A binder for this site on the Htaa protein must solve a mixed chemical problem. The site's strands and loops present nonpolar side chains beside basic ones and exposed backbone groups, so covering the surface also means accommodating polar atoms that would otherwise face water.

Target sequence: MQLAVSKQDFGGDNRSWLGSAHGVEGARTVTLDGTKFAAFKKNGTIPSGIPLKEADGKFEPVTDNGDKLAGFLLTAQEFKESAGDVVAPMLERGRVRVSRLPSGAHDVTALTTPNPLFVLVKKGSGR

Starting minibinder, 70 residues: HHYTEDDEEEDRQVARNLRGMRTYIREQGMSRREALRLLRWYLRQAGTAGLTERQIRRMARAVVRSVFDQ

Folding the sequences together gives this model.
């Protein structure tokens, strides 16, 4: 039985939100606060593209227009243990297709203080 | 293929971001050299127009002067 055929975990990480390879090689290693990602967790995994802010030396999802965008989670992460910290790469600059961010991602185009290191691409909204 | 309204909006965002870079560079405490490297990197990869290296240097230097030479 070829159960693994439908599993593309290596290529199953949907990075269509990444508008180019810009900034990927300069991604920063950060610590995620695992207690903050429940809204994105599915089958023990969170997707790439989650907009992140810094809080208390760790990183967690942007949830408010007053938050300062630090970057975007670059790779999908497995949270096999509950509530643990996870070391992950964060994209700190580049182009981002906001219409392709994972479900539940905050609308980063509405932030009070935008991060000027990102170009936020909206063209999917035009039809 | 050709320059679109989405490309125009993107270019306007890039221009706005370059104006905001002054505050960002100050808040991060960047050196003049670090700021110039960041701005050149950004300009090579942002926007839809093919900027020449001369244009990129000129634009990056203008932002750096506005931050460091107040």
């Amino acid at each position: 039985m070829q159960l693994a055929v439908s599993k593309q975990d290596f290529g199953g990480d949907n990075r269509s939100w990444l508008g180019s390879a810009h900034g990927v090689e300069g991604a920063r290693t950060v610590t995620l606060d695992g207690t903050k990602f429940a809204a994105f967790k599915k089958n023990g995994t969170i997707p790439s593209g989650i907009p992140l802010k810094e809080a208390d030396g760790k990183f967690e999802p942007v949830t408010d227009n007053g938050d300062k965008l630090a970057g975007f989670l670059l790779t999908a992460q497995e949270f096999k243990e509950s509530a643990g910290d996870v070391v992950a790469p964060m994209l700190e600059r580049g182009r981002v297709r906001v219409s392709r961010l994972p479900s539940g991602a905050h609308d980063v185009t509405a932030l009070t203080t935008p991060n000027p290191l990102f170009v936020l691409v909206k063209k999917g909204s035009g039809r | 293929h050709h320059y679109t309204e989405d490309d125009e909006e993107e270019d306007r965002q890039v221009a706005r971001n370059l104006r905001g870079m002054r505050t960002y560079i100050r808040e991060q405490g960047m050196s003049r050299r670090e700021a110039l490297r960041l701005l050149r990197w950004y300009l090579r990869q942002a926007g839809t127009a093919g900027l020449t290296e001369r244009q990129i240097r000129r634009m990056a230097r203008a932002v750096v002067r506005s931050v460091f030479d107040q």

Initially, the binder's first helix lies along target Pro116 to Leu120 and forms a salt bridge with target Arg95, while its second helix reaches target His22 and Arg93. All structures and outcomes here are computed predictions, untested by experiment. Each design is made from the best so far, the incumbent, and its replacements carry forward only if it takes that place.

## Design 1: positions 14, 15 and 45

Against the incumbent, changing valine 14 to isoleucine, alanine 15 to leucine and glutamine 45 to tyrosine likely wins on predicted binding. In helix 2, Tyr45 rests against target His22 without the glutamine's hydrogen bond. In helix 1, Ile14 grazes target Val119 as valine did, and position 15 stays off the interface. The contacts single out no cause, and all three replacements carry forward.

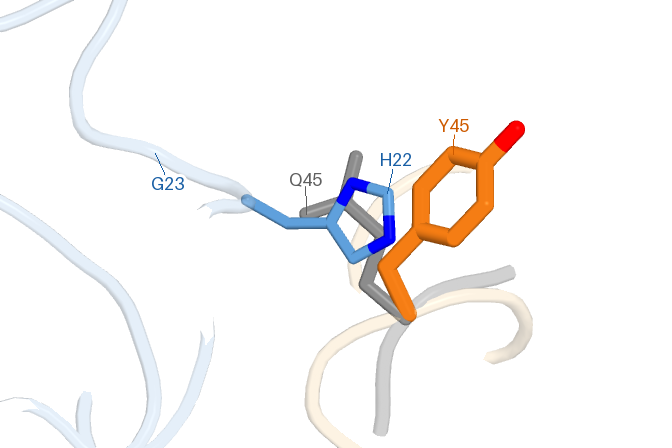
Glutamine 45 to tyrosine beside target His22 and Gly23, with the old side chain gray, the new orange and target residues blue. Each close-up shows one of several predicted models, with close polar atoms joined by dashes; the text follows the consensus of the predictions, so the two can differ.

## Design 2: position 49

Upon changing alanine 49 to aspartate, the complex is predicted to form more readily. Neither loop residue holds a lasting target contact, but binder Thr4 and Asp6 gain hydrogen bonds to the backbone of target Gly124, and Asp6 meets target Lys122. The benefit appears indirect, and Asp49 is kept.

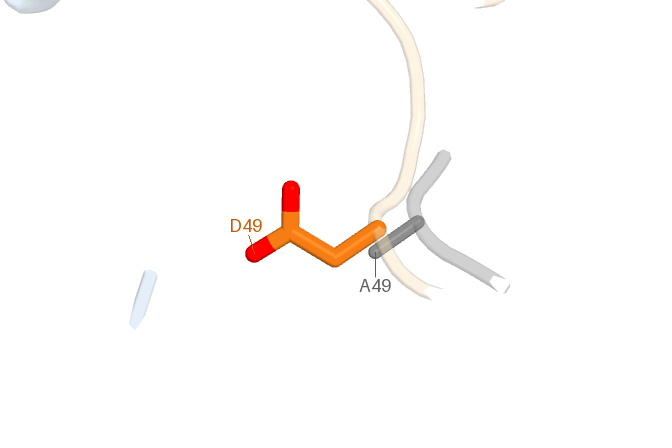
Alanine 49 to aspartate, with no target residue close enough to draw.

## Design 3: position 3

The change is tyrosine 3 to histidine, and the modelled hold on the target is much looser. Neither side chain engages the target from this loop, yet binder Thr4 and Asp6 lose contacts with target Gly124 and Lys122. Tyrosine may help position the binder's amino terminus.

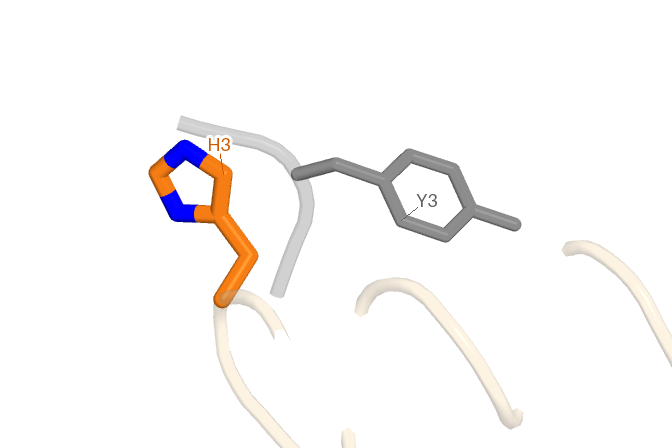
Tyrosine 3 to histidine, with the old binder laid onto the new pose and no target residue near enough to draw.

## Design 4: positions 6, 10 and 46

In predicted binding, changing aspartate 6 to glutamate, glutamate 10 to glutamine and alanine 46 to aspartate is a step backward. In helix 1, Glu6 shifts to target Lys123, and Gln10 gives up salt bridges to target Arg95 and Arg127. That loss may outweigh the new hydrogen bonds from Asp46, in helix 2, to target Ser20 and Arg95.

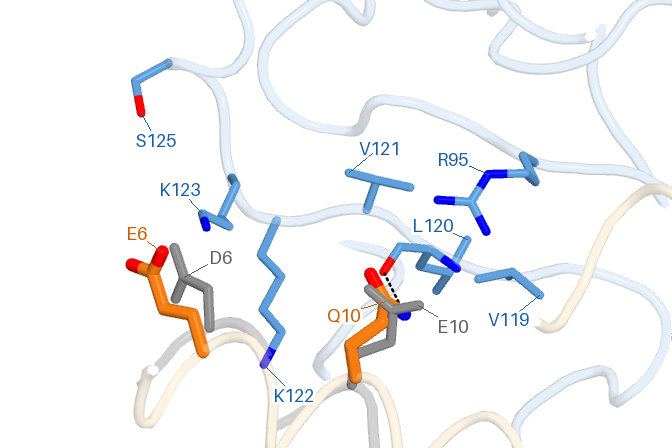
Glutamate 10 to glutamine and aspartate 6 to glutamate, with target Arg95, Val119, Lys122 and Lys123.

## Design 5: positions 17, 21 and 46

Changing asparagine 17 to arginine, methionine 21 to leucine and alanine 46 to leucine seems to diminish predicted affinity sharply. No reliable binding arrangement emerges. In the incumbent, Asn17 of helix 1 hydrogen-bonds to the backbone of target Pro116 and Phe118, a geometry that the longer arginine probably cannot reproduce, although the other replacements may contribute.

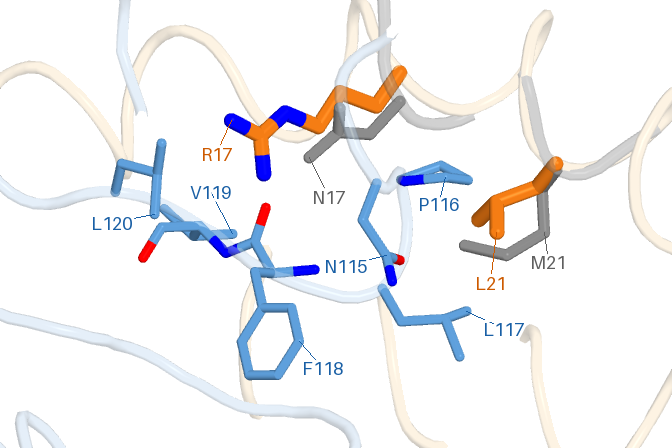
Asparagine 17 to arginine and methionine 21 to leucine, laid onto the incumbent's pose beside target Pro116, Leu117 and Phe118.

## Design 6: position 46

If alanine 46 is changed to aspartate alone, binding is expected to weaken. Alanine only brushes target Arg95 and Val119, whereas aspartate hydrogen-bonds to target Ser20 and makes a backbone hydrogen bond with Arg95. Meanwhile, binder Thr4, Asp6 and Asp7 lose contacts near the target's carboxyl terminus. In this setting, the new bonds may not repay the cost of stripping water from a carboxylate.

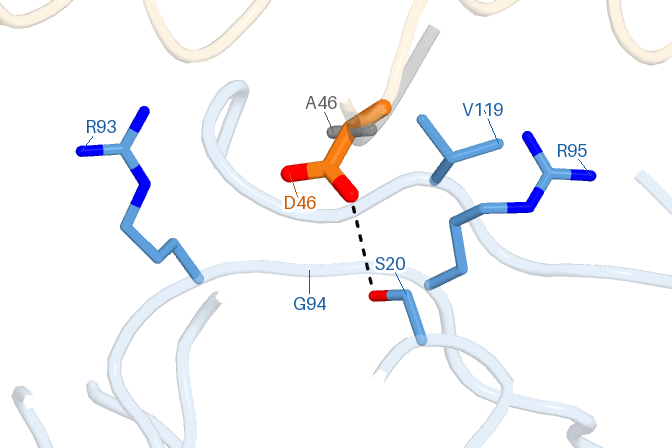
Alanine 46 to aspartate, with target Ser20, Gly94 and Arg95.

## Design 7: positions 21, 41 and 45

Against the incumbent, changing methionine 21 to tyrosine, tryptophan 41 to glutamate and tyrosine 45 to serine likely loses heavily on computed binding. The binder's placement becomes uncertain. Its Trp41, in helix 2, previously covered target His22, Gly23, Arg93 and Gly94, with binder Tyr45 also on His22. Removing both rings plausibly strips away this packing, while Tyr21 may fit poorly against target Leu117.

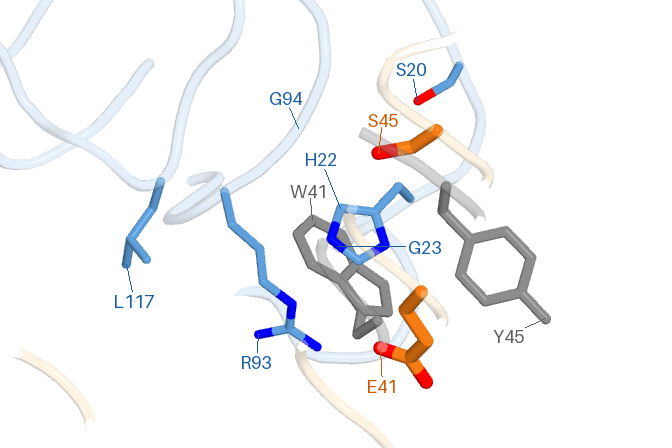
Tryptophan 41 to glutamate and tyrosine 45 to serine, with target His22, Gly23 and Arg93.

## Design 8: position 20

Upon changing glycine 20 to tyrosine, the modelled complex forms far less readily. Glycine in helix 1 scarcely reaches target Pro116, while tyrosine lies against both Pro114 and Pro116, and binder Leu38 loses target Arg93. The ring may gain local contact by disturbing the wider fit.

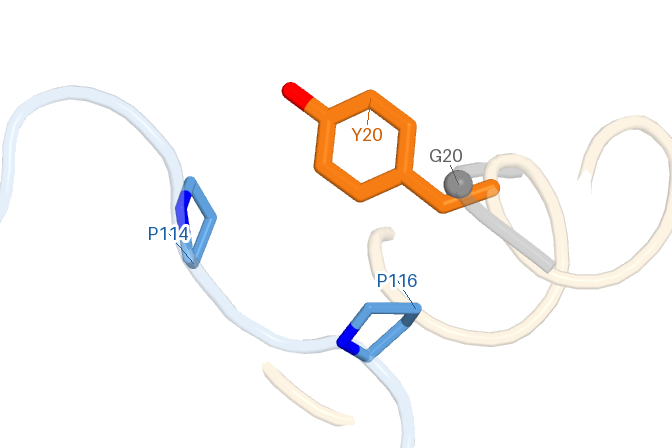
Glycine 20 to tyrosine, with target Pro114 and Pro116.

## Design 9: positions 3, 6 and 38

The changes are tyrosine 3 to alanine, aspartate 6 to leucine and leucine 38 to isoleucine, and the predicted hold is much looser. Position 3 remains off the interface, but Leu6 abandons target Lys122 and Gly124, and neighbouring hydrogen bonds disappear. In helix 2, Ile38 keeps target Leu117 but loses Arg93. Any of the three could be responsible.

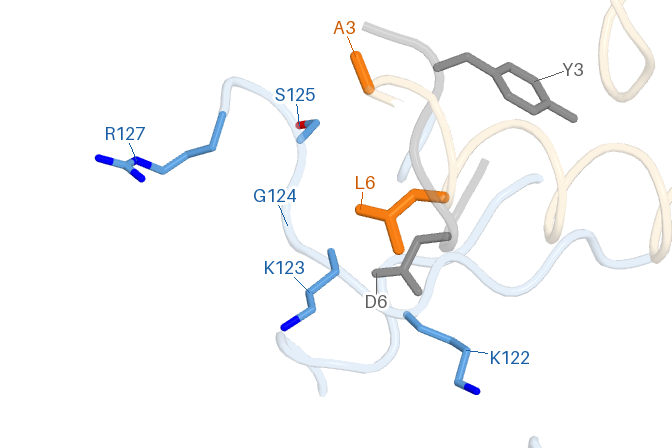
Aspartate 6 to leucine and tyrosine 3 to alanine, with target Lys122, Gly124 and Ser125.

## Design 10: position 21

For computed binding, methionine 21 to valine is a step backward from the incumbent. Methionine extends from helix 1 onto target Leu117, whereas valine only skims Pro116 and Leu117. The short, branched side chain probably lacks the reach for this nonpolar patch.

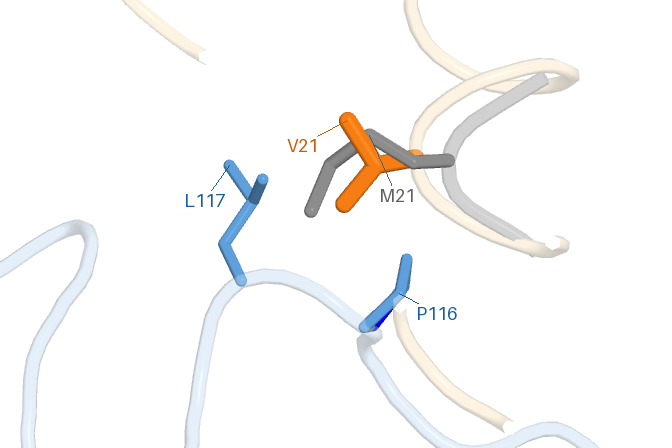
Methionine 21 to valine, with target Pro116 and Leu117.

## Design 11: positions 11, 17 and 20

Changing aspartate 11 to glutamate, asparagine 17 to methionine and glycine 20 to phenylalanine seems to diminish modelled affinity greatly. With no dependable structure, the fate of binder Asp11's salt bridge to target Arg127 is unknown. Methionine lacks the amide that bonds to the target backbone, and phenylalanine may share tyrosine's difficulty at position 20.

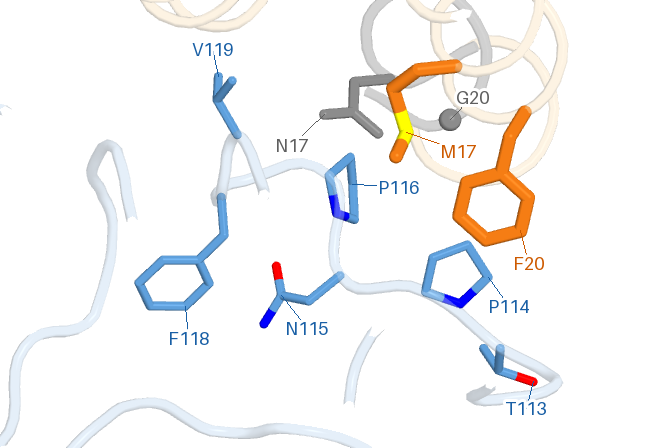
Asparagine 17 to methionine and glycine 20 to phenylalanine, with target Pro114, Pro116 and Phe118.

## Design 12: position 10

If glutamate 10 is changed to glutamine alone, binding is predicted to weaken. Glutamine still contacts target Val119 but loses the salt bridges to Arg95 and Arg127 and the hydrogen bond to Ser125. Because the side chains are similar in size, charge is the likely difference. A new bridge from binder Glu9 to target Lys122 does not compensate.

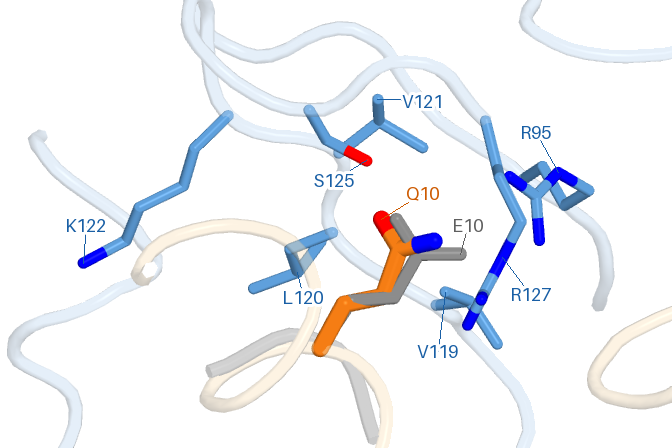
Glutamate 10 to glutamine, with target Arg95, Val119, Ser125 and Arg127.

## Design 13: positions 7, 10 and 38

Against the incumbent, changing aspartate 7 to leucine, glutamate 10 to tryptophan and leucine 38 to tryptophan likely loses by a wide margin in predicted binding. No convincing complex results. Leucine cannot supply Asp7's side-chain hydrogen bonding near target Ser125 and Gly126, Trp10 cannot form salt bridges, and Trp38 may crowd target Arg93 and Leu117.

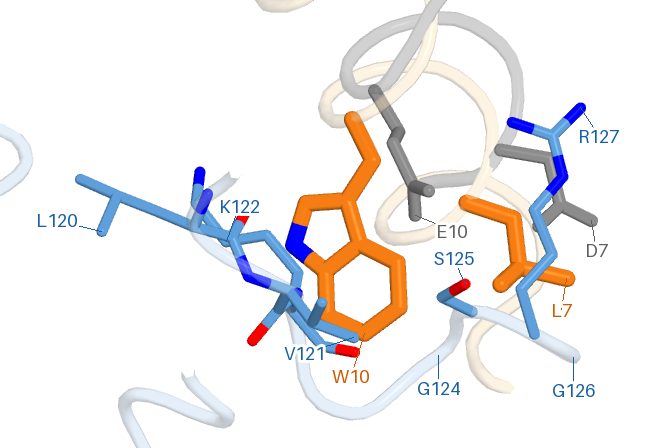
Glutamate 10 to tryptophan and aspartate 7 to leucine, laid onto the incumbent's pose beside target Ser125, Gly126 and Arg127.

## Design 14: positions 42, 46 and 63

Upon changing tyrosine 42 to phenylalanine, alanine 46 to aspartate and valine 63 to isoleucine, the complex is predicted to form more readily. Phe42 in helix 2 preserves the contact with target Val119, Asp46 again bonds to target Ser20 and Arg95, and position 63 in helix 3 stays off the interface. Binder Thr4 and Asp6 lose their bonds to target Gly124, so these appear dispensable.

Since Asp46 alone is unfavourable, one or both companions must matter. Removing the tyrosine hydroxyl might accommodate the nearby aspartate, or isoleucine might improve internal packing, but the contacts do not decide. All three enter the incumbent.

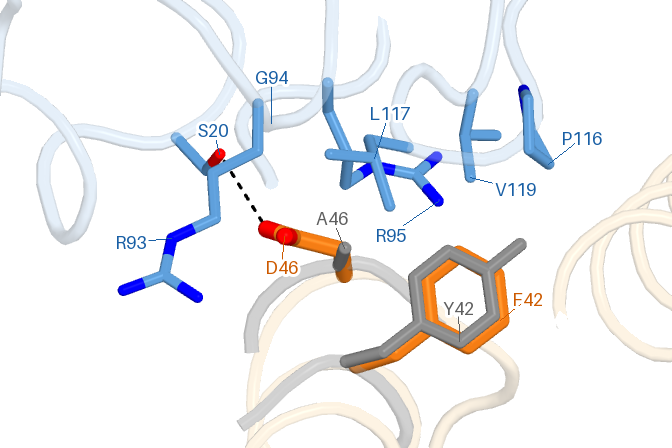
Alanine 46 to aspartate and tyrosine 42 to phenylalanine, with target Ser20, Gly94, Arg95 and Val119.

## Design 15: positions 17, 24 and 41

The changes are asparagine 17 to aspartate, tyrosine 24 to tryptophan and tryptophan 41 to glutamine, and the computed hold is far looser. The binder cannot be placed reliably. Aspartate matches asparagine in size but cannot donate a side-chain hydrogen bond to the target backbone, which may compound the loss of the ring against target His22 and Arg93.

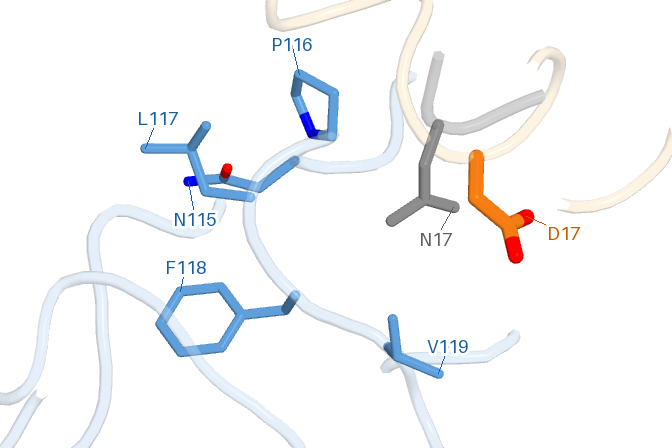
Asparagine 17 to aspartate, laid onto the incumbent's pose beside target Pro116 and Phe118.

## Design 16: positions 13, 41 and 47

In modelled binding, changing glutamine 13 to tyrosine, tryptophan 41 to glutamate and glycine 47 to glutamate is a long step backward. The docking is again uncertain. Besides Trp41, the binder loses the helix 1 amide that bonds to the backbone of target Leu120, and a flexible loop glycine near target Arg95. Their contributions cannot be separated.

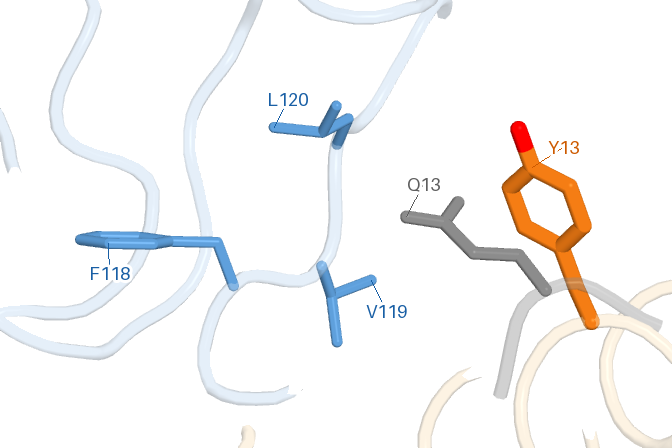
Glutamine 13 to tyrosine, laid onto the incumbent's pose beside target Phe118, Val119 and Leu120.

## Design 17: positions 24, 41 and 46

Changing tyrosine 24 to tryptophan, tryptophan 41 to glutamine and aspartate 46 to histidine seems to diminish predicted affinity severely. In helix 1, Trp24 retains target Pro116 and Leu117 and adds Asn115. However, Gln41 hardly reaches target His22 and Arg93, and His46 rests on the target without aspartate's hydrogen bonds. These losses probably outweigh the added packing.

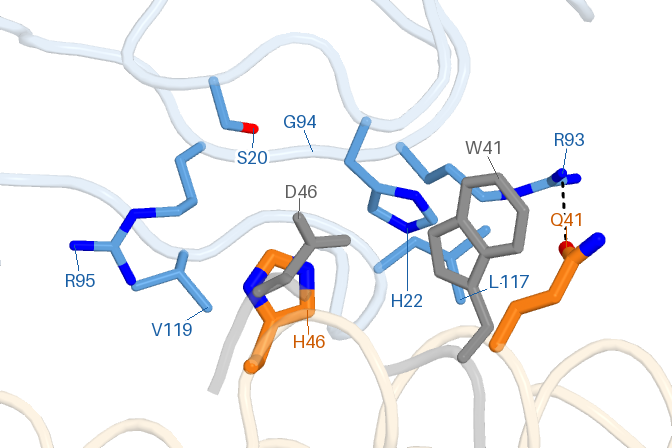
Aspartate 46 to histidine and tryptophan 41 to glutamine, with target Ser20, His22, Arg93 and Arg95.

## What the site favours

Design 14 is the best overall, with predicted binding far better than that of the starting minibinder.

Final sequence: HHYTEDDEEEDRQILRNLRGMRTYIREQGMSRREALRLLRWFLRYDGTDGLTERQIRRMARAIVRSVFDQ

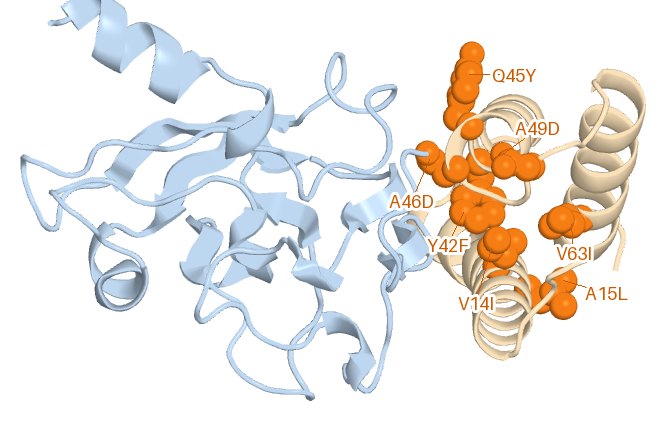
The final complex, with the target pale blue, the binder pale orange and side chains that differ from the start as orange spheres.

The predictions favour a first helix that combines charge, backbone recognition and nonpolar packing. Binder Glu10 supplies a carboxylate for target Arg95, while the amides of binder Gln13 and Asn17 bond to the target backbone at Leu120, Pro116 and Phe118. A long nonpolar residue at binder position 21 and an aromatic at 24 cover target Pro116 and Leu117. Single replacements support the preferences at 10 and 21; the others are inferred from contacts and combined replacements.

On the second helix, the models favour a broad aromatic at 41 against target His22 and Arg93, with binder Leu38, Phe42 and Tyr45 meeting target Leu117, Val119 and His22 respectively. Binder Asp46 adds hydrogen bonds, but appears in an improved design only alongside Phe42 and Ile63. Outside the interface, binder Tyr3 and Asp49 are preferred, apparently for indirect reasons.

The predictions argue against neutralizing binder position 10, shortening 21 or placing a bulky ring at 20 and, less directly, against replacing Asn17 or Trp41. Extra contacts at one position do not by themselves signal better predicted binding.